# Refining a minibinder against a DUF1214 domain-containing protein

The target, a DUF1214 domain-containing protein from Pseudomonadota (possibly a single domain of it): MQSDDNKTFTFTYEDRIDLINRAAEYFWCTYMPKALSDTPATQYLMCLADNNGKLLEAGQLYKLTIPAKMPVKQFWALTVYNRDTMSFIYSESGRTTLSSYDLDKMAKNPDGSITLYVGPTAPPSKENNWIPTSGKRPLPAMRFYGPTDELNHKTFKLADFERA

The starting 71-residue minibinder: SRVGFSVPESVSEATVLELMRLISLLAEKYEEDRPTFRRVVRRAKEIAAAGGSEESFREANEFMRRALAAN

In silico complex, binder last:
């Protein structure tokens, strides 16, 4: 498993690294300008692979557990893009994003965490916890608005997506 | 695996998504010319950083579109 604990990149500049992963390494790493002096920043965490290191597949249902405490001063949001086109996935529901602003409508786990689902159909009774993929290969992005030091210092660990 | 990055909050999702798309296409175009790929992406980062705004990120995207179209 090449899962990092949020921001630690385990990929190296070795032969046979996927071009998309290499592009992400060169552009999306810490070289983006800090906007703290001028504007607030949003951190994107692109979730390319599941907990077994396999790229997310079209037609597969995935789940992600969000802990009750997230490293944000403002809010978090999960959006699922089309990996092939780098565009939003349009569905009949229109739902591309679930965020901490939707928590009141979501099913919650007994410990206060929530489980979000990404896939072709919602699990029973989980429609409000689900983002449809409409047959596309998903590229989930967790966005952290007002990220805290736990995220910046890599002491927070977001779980990987799992096959549901 | 996962890849993290930060952008100014004023930059729209759509502009960030287009930026990701253009970088992916450039990585493919310059698969056999990694120095050129790195130079183009580095320049795009500089353009985006100079303004730190929706406009500067759109300019970075336009620069990358021109690089993608070049022979």
């Amino acid at each position: 498993m090449q899962s990092d604990d949020n921001k630690t990149f385990t990929f190296t500049y070795e032969d046979r690294i996927d071009l998309i992963n290499r592009a992400a390494e060169y552009f999306w790493c810490t070289y983006m300008p800090k906007a703290l002096s001028d504007t607030p920043a949003t951190q994107y965490l692109m979730c390319l692979a599941d907990n077994n290191g396999k790229l997310l597949e079209a037609g597969q249902l995935y789940k992600l557990t969000i802990p009750a405490k997230m490293p944000v001063k403002q809010f978090w949001a999960l959006t699922v893009y089309n990996r092939d086109t780098m565009s939003f996935i349009y569905s009949e529901s229109g739902r591309t994003t679930l965020s901490s602003y939707d928590l009141d409508k979501m099913a919650k786990n007994p410990d206060g965490s929530i489980t979000l689902y990404v896939g072709p159909t919602a699990p029973p009774s989980k429609e409000n916890n689900w983002i449809p993929t409409s047959g596309k290969r998903p590229l989930p992005a967790m966005r952290f608005y007002g990220p805290t030091d736990e995220l910046n210092h890599k002491t927070f660990k977001l779980a990987d997506f799992e096959r549901a | 695996s996962r890849v993290g990055f930060s952008v100014p909050e004023s930059v729209s999702e759509a502009t960030v998504l287009e930026l990701m798309r253009l970088i992916s296409l450039l990585a493919e175009k310059y698969e056999e010319d990694r120095p050129t790929f790195r130079r183009v992406v580095r320049r795009a980062k500089e353009i985006a950083a100079a303004g730190g705004s929706e406009e500067s990120f759109r300019e970075a995207n336009e620069f990358m579109r021109r690089a993608l179209a070049a022979n």

The binder's opening strand pairs with a target strand through backbone hydrogen bonds to T42, Y44, M46 and L48. Its first helix lies against target Y81 and M86, and its second against target Y26 and F27. Every structure here is predicted, and every binding outcome is inferred from those structures rather than measured.

## The paired strand and neighbouring helices

If the binder is given F5M and P8L, it is predicted to bind worse. Both mutations sit in the strand, and the binder docks differently. Position 5 trades target W28, Y44 and M46 for A41, while L8 finds no steady partner. The lost backbone bond to target Y44 suggests disrupted strand pairing.

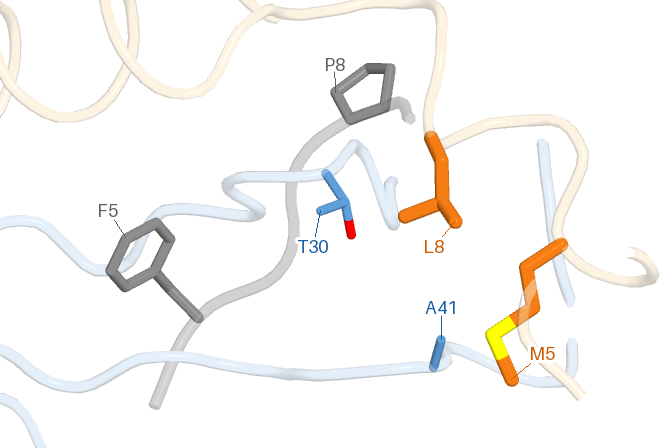
F5M and P8L near target T30 and A41, with the old binder overlaid on the new pose, old side chains gray, new ones orange and target residues blue. Here and below, any dashes link polar atoms that lie close in one sampled model; the description keeps to bonds found in a majority of the models.

With S1G and F5M in place, the target is predicted to be engaged better, and both mutations carry forward. G1 adds a backbone bond to target A49, and this time M5 keeps the one to target Y44. The pose shifts, letting binder E28 form a salt bridge with target R83. The fate of F5M appears to depend on its companion mutation.

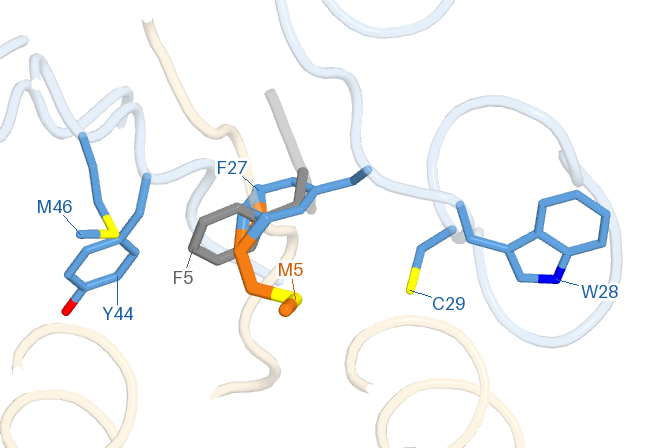
F5M beside target W28, Y44 and M46.

Checked in silico, I23G, K45E and E46Q look like a large downgrade. Glycine removes the first-helix side chain that rested on target M46, and may also loosen that helix. In the second helix, E45 reaches target T30 and Q46 has no steady contact. Binder E28 loses its salt bridge.

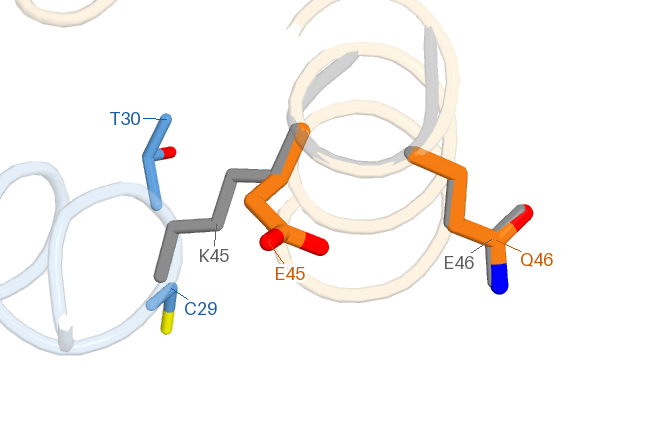
K45E and E46Q near target C29 and T30, with the old binder overlaid on the new pose.

Introduce E13Q and L17D, and you get a predicted decline in binding. On the first helix, Q13 gains a hydrogen bond to target Y44, but D17 only grazes target Y81, where leucine sat snugly. A short, charged side chain probably suits that aromatic surface poorly.

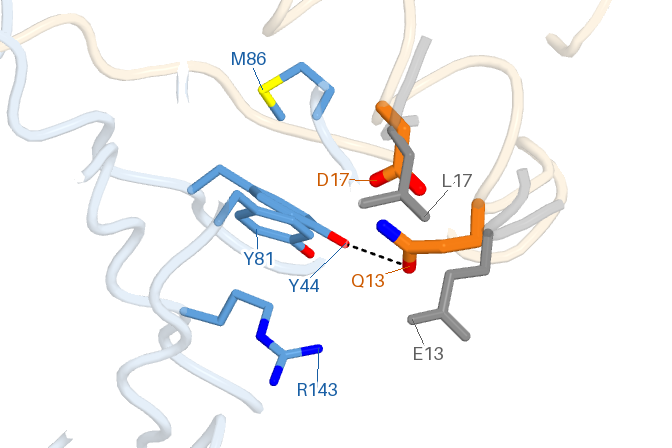
L17D and E13Q among target Y44, Y81, M86 and R143.

The P8R and E9Q candidate is modelled to bind far less tightly than the best design so far. Where the strand ends, P8 lay against target T39 and E9 made a backbone bond to target P40. Both contacts vanish in a different pose, with the new residues skimming the area around target Y31.

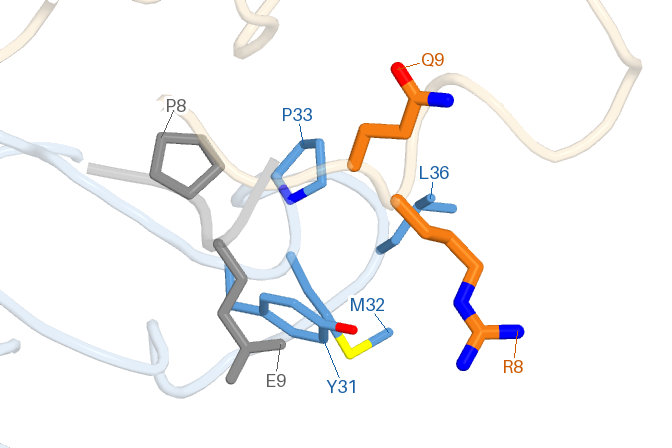
P8R and E9Q near target Y31, M32, P33 and L36, with the old binder overlaid on the new pose.

## Side chains along the strand

The G1S, R2W and K45L candidate is a keeper, predicted to bind far better. W2 gives up arginine's salt bridge to target D160, but escapes a like charge at target K157 and adds contacts with target M46, L64, M142 and F161. S1 gains a backbone bond to target D160, while L45 only brushes the target. Burying a large ring in a hydrophobic pocket is a plausible explanation, though no candidate isolates it. All three mutations carry forward.

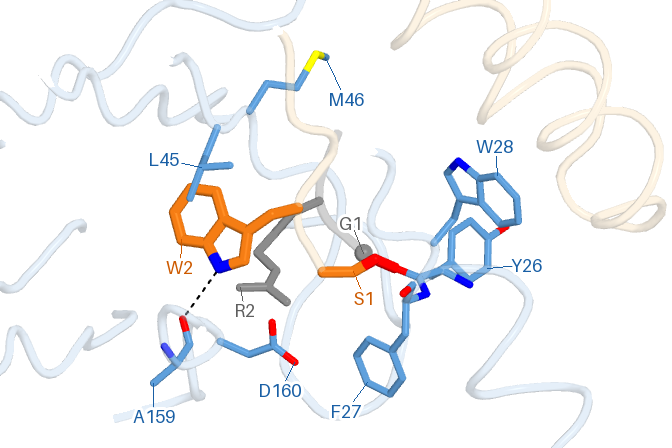
R2W and G1S beside target W28, L45, M46, A159 and D160.

If the binder is given G4W and R38L, it is predicted to bind far worse. W4 reaches target Q43, L45, L151 and K154, but forfeits glycine's backbone bond to target T30, and binder M5 loses its bond to target Q43. Position 38, in the second helix, moves from target W28 to I20. The added bulk apparently cannot repay the lost hydrogen bonds.

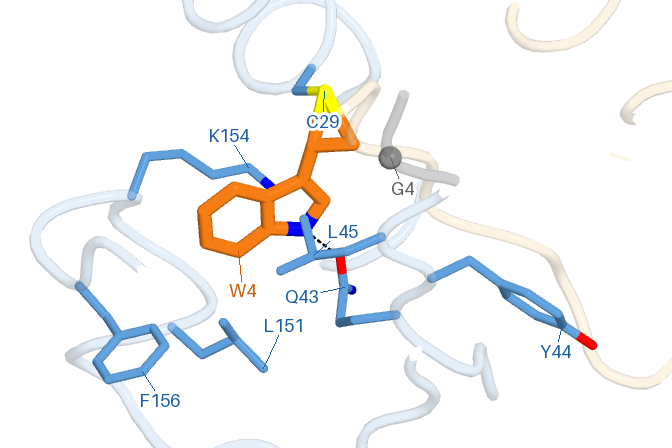
G4W among target Q43, L45, L151 and K154.

With W2L, M5F and V7W in place, the target is expected to be engaged far worse. The complex cannot be modelled reliably, so the new contacts are unknown. Leucine may underfill the pocket W2 occupied, and tryptophan may crowd the spot where V7 met target Y44.

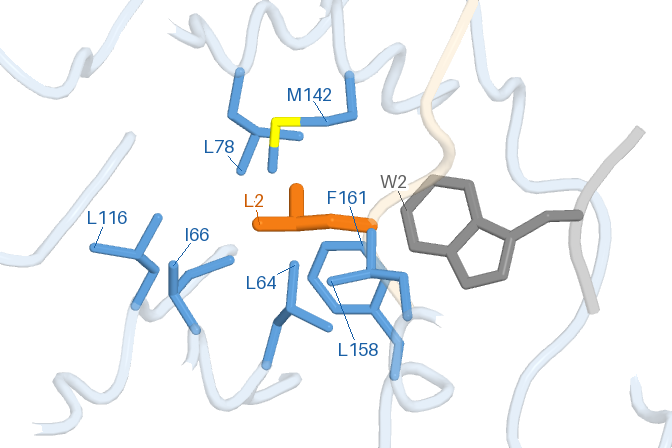
W2L overlaid on the earlier design's pose, near target L64, M142, L158 and F161.

Checked in silico, M5F and E13H look like an upgrade, and both carry forward. F5 keeps methionine's backbone bonds and its contacts with target Y44 and M46, while H13 only grazes target Y81. Binder M20 regains contact with that tyrosine, and P8 leaves target L36. The ring may fit better, but these modest changes do not clearly explain the gain.

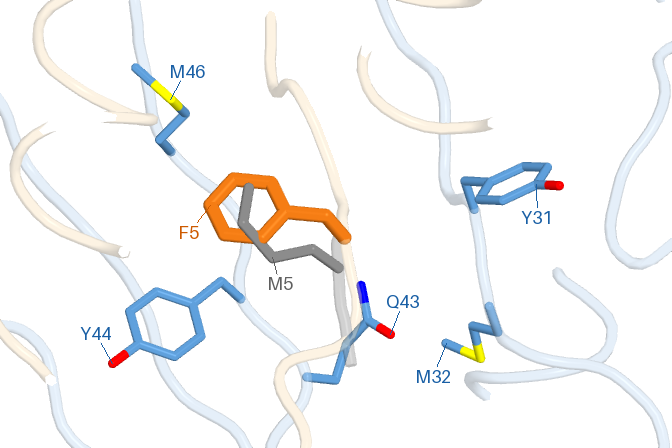
M5F beside target Q43, Y44 and M46.

Introduce F5A and L17D, and you get a steep predicted decline, with no reliable placement of the binder. Alanine removes the ring that lay against target Y44 and M46, and aspartate again replaces the leucine facing target Y81. Losing two hydrophobic contacts together is the likely cost.

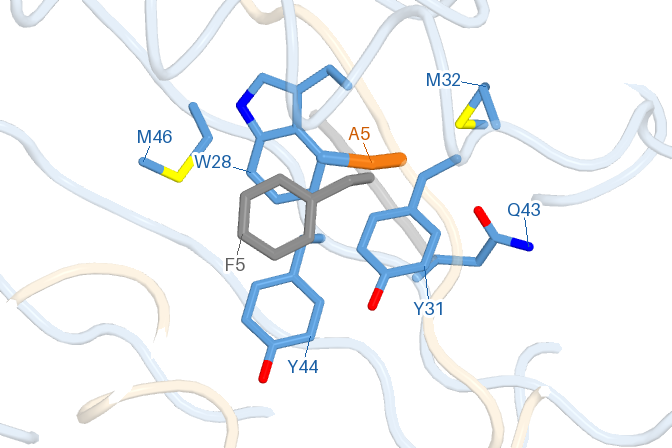
F5A near target Q43, Y44 and M46.

## The helices and the strand's ends

The P8M, I23F and E31F candidate is computed to bind less tightly than the best design so far. M8 settles against target T39, F23 still meets target M46, and loop residue F31 still meets target L55. However, binder F5 and A27 lose target M46 and L48 respectively, so the larger side chains may displace existing contacts.

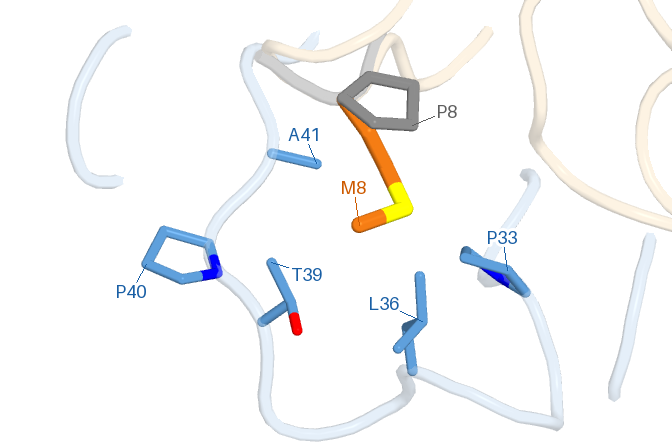
P8M near target L36, T39, P40 and A41.

The P8A and A27I candidate brings no predicted gain or loss, and is not kept. A8, like proline, makes little contact. I27 extends from the first helix to target L55, but binder E31 loses that same partner and F5 loses target M46, so the changes may cancel.

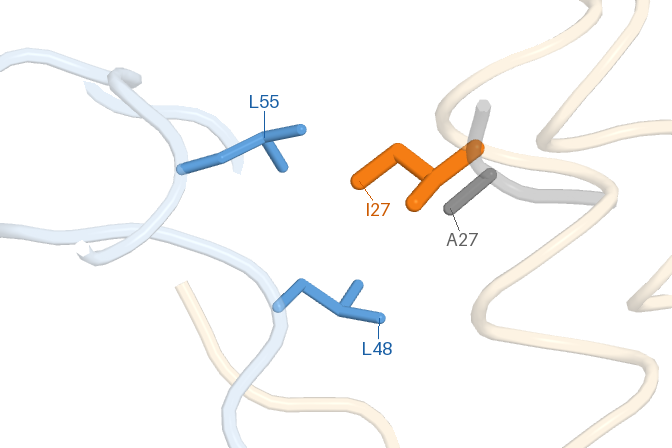
A27I beside target L48 and L55.

If the binder is given E9K and L45S, it is expected to bind worse. K9 touches target P40 without the former backbone bond, and the small, polar S45 meets target C29 instead of Y31. The pose shifts, and new strand bonds to target E25 and F27 apparently fail to compensate.

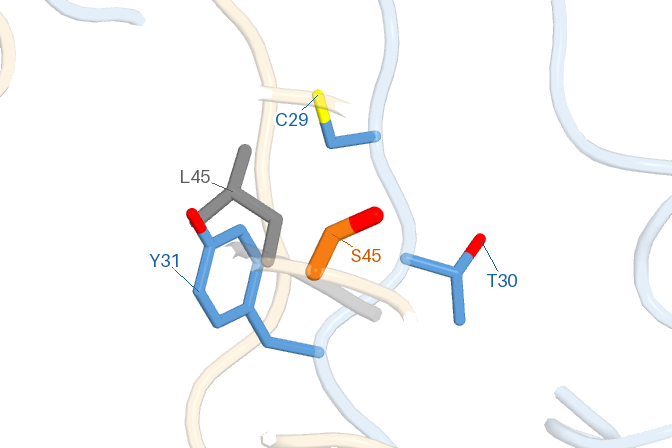
L45S near target C29, T30 and Y31.

With L17I and E28W in place, the target is predicted to be engaged far worse. I17 preserves contact with target Y81, but W28 abandons salt bridges to target R83 and R137 and lies against target R16. As the pose shifts, binder M20 and I23 lose hydrophobic contacts, suggesting that glutamate helps position the first helix.

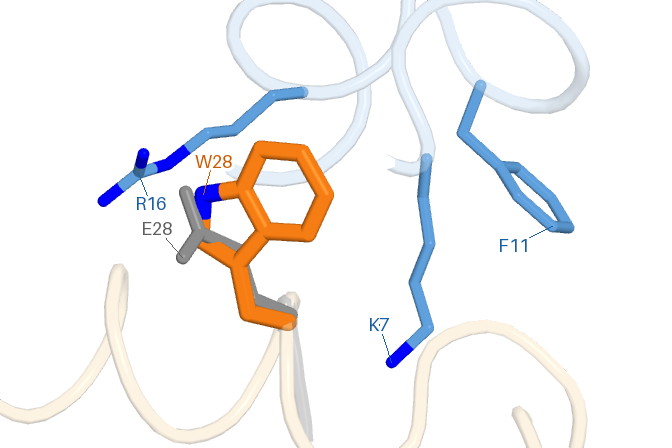
E28W near target K7, F11 and R16, with the old binder overlaid on the new pose.

Checked in silico, F5N and S24E look like a major downgrade. No trustworthy structure emerges, so explanations are tentative. Asparagine puts a polar group where phenylalanine met target Y44 and M46, and glutamate adds bulk and charge where serine skirted target M46, L48 and R83.

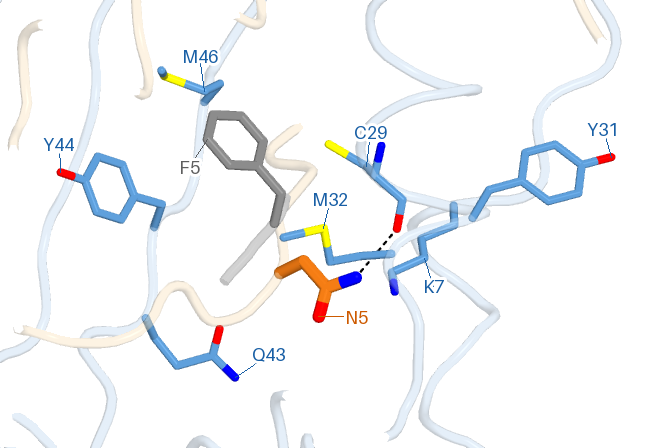
F5N near target Q43, Y44 and M46.

Introduce S1V, F5L and E31T, and you get a large predicted drop in binding. V1 gains contacts, but L5 loses target M46 and the backbone bond to target Q43. T31 lets go of target L55, and binder M20 leaves target Y44 and Y81. These losses seem to outweigh the gains at the strand's tip.

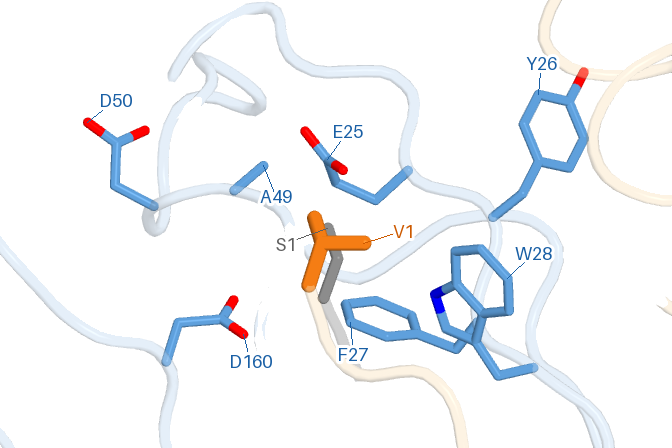
S1V among target E25, F27, A49 and D160.

## The whole interface

The best design overall comes from the M5F and E13H candidate and is predicted to bind far better than the start, with a confidently modelled interface. Positions 1 and 5 have reverted, leaving R2W, E13H and K45L as the net mutations.

Its sequence: SWVGFSVPESVSHATVLELMRLISLLAEKYEEDRPTFRRVVRRALEIAAAGGSEESFREANEFMRRALAAN

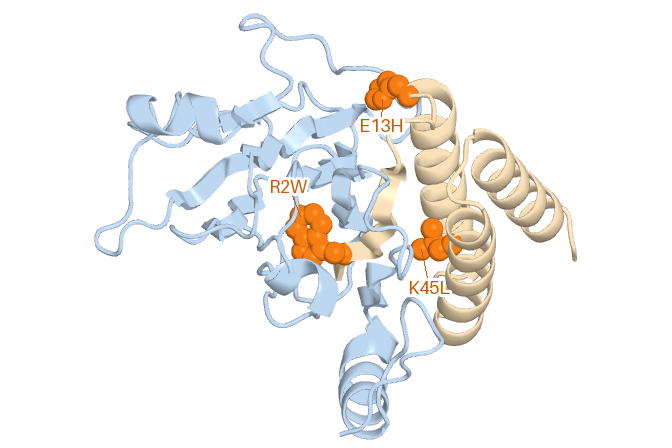
The final complex, with the target pale blue, the binder pale orange and side chains that differ from the start as orange spheres.

Because mutations come in groups, preferences at single positions remain inferences. The predictions favor a binder strand that keeps its backbone bonds at positions 1, 3, 5 and 7, continuing into the loop at 9. They favor tryptophan at 2, in the pocket lined by target L64, M142 and F161, and a large hydrophobic residue at 5, preferably phenylalanine, against target Y44 and M46.

On the helices, they favor hydrophobic side chains at 17, 20 and 23 over target Y81, Y44 and M46, glutamate at 28 facing target R83 and R137, and leucine at 45 beside target Y31. They disfavor designs with a small or polar residue at 5, aspartate at 17, glycine at 23, or tryptophan at 4, 7 or 28.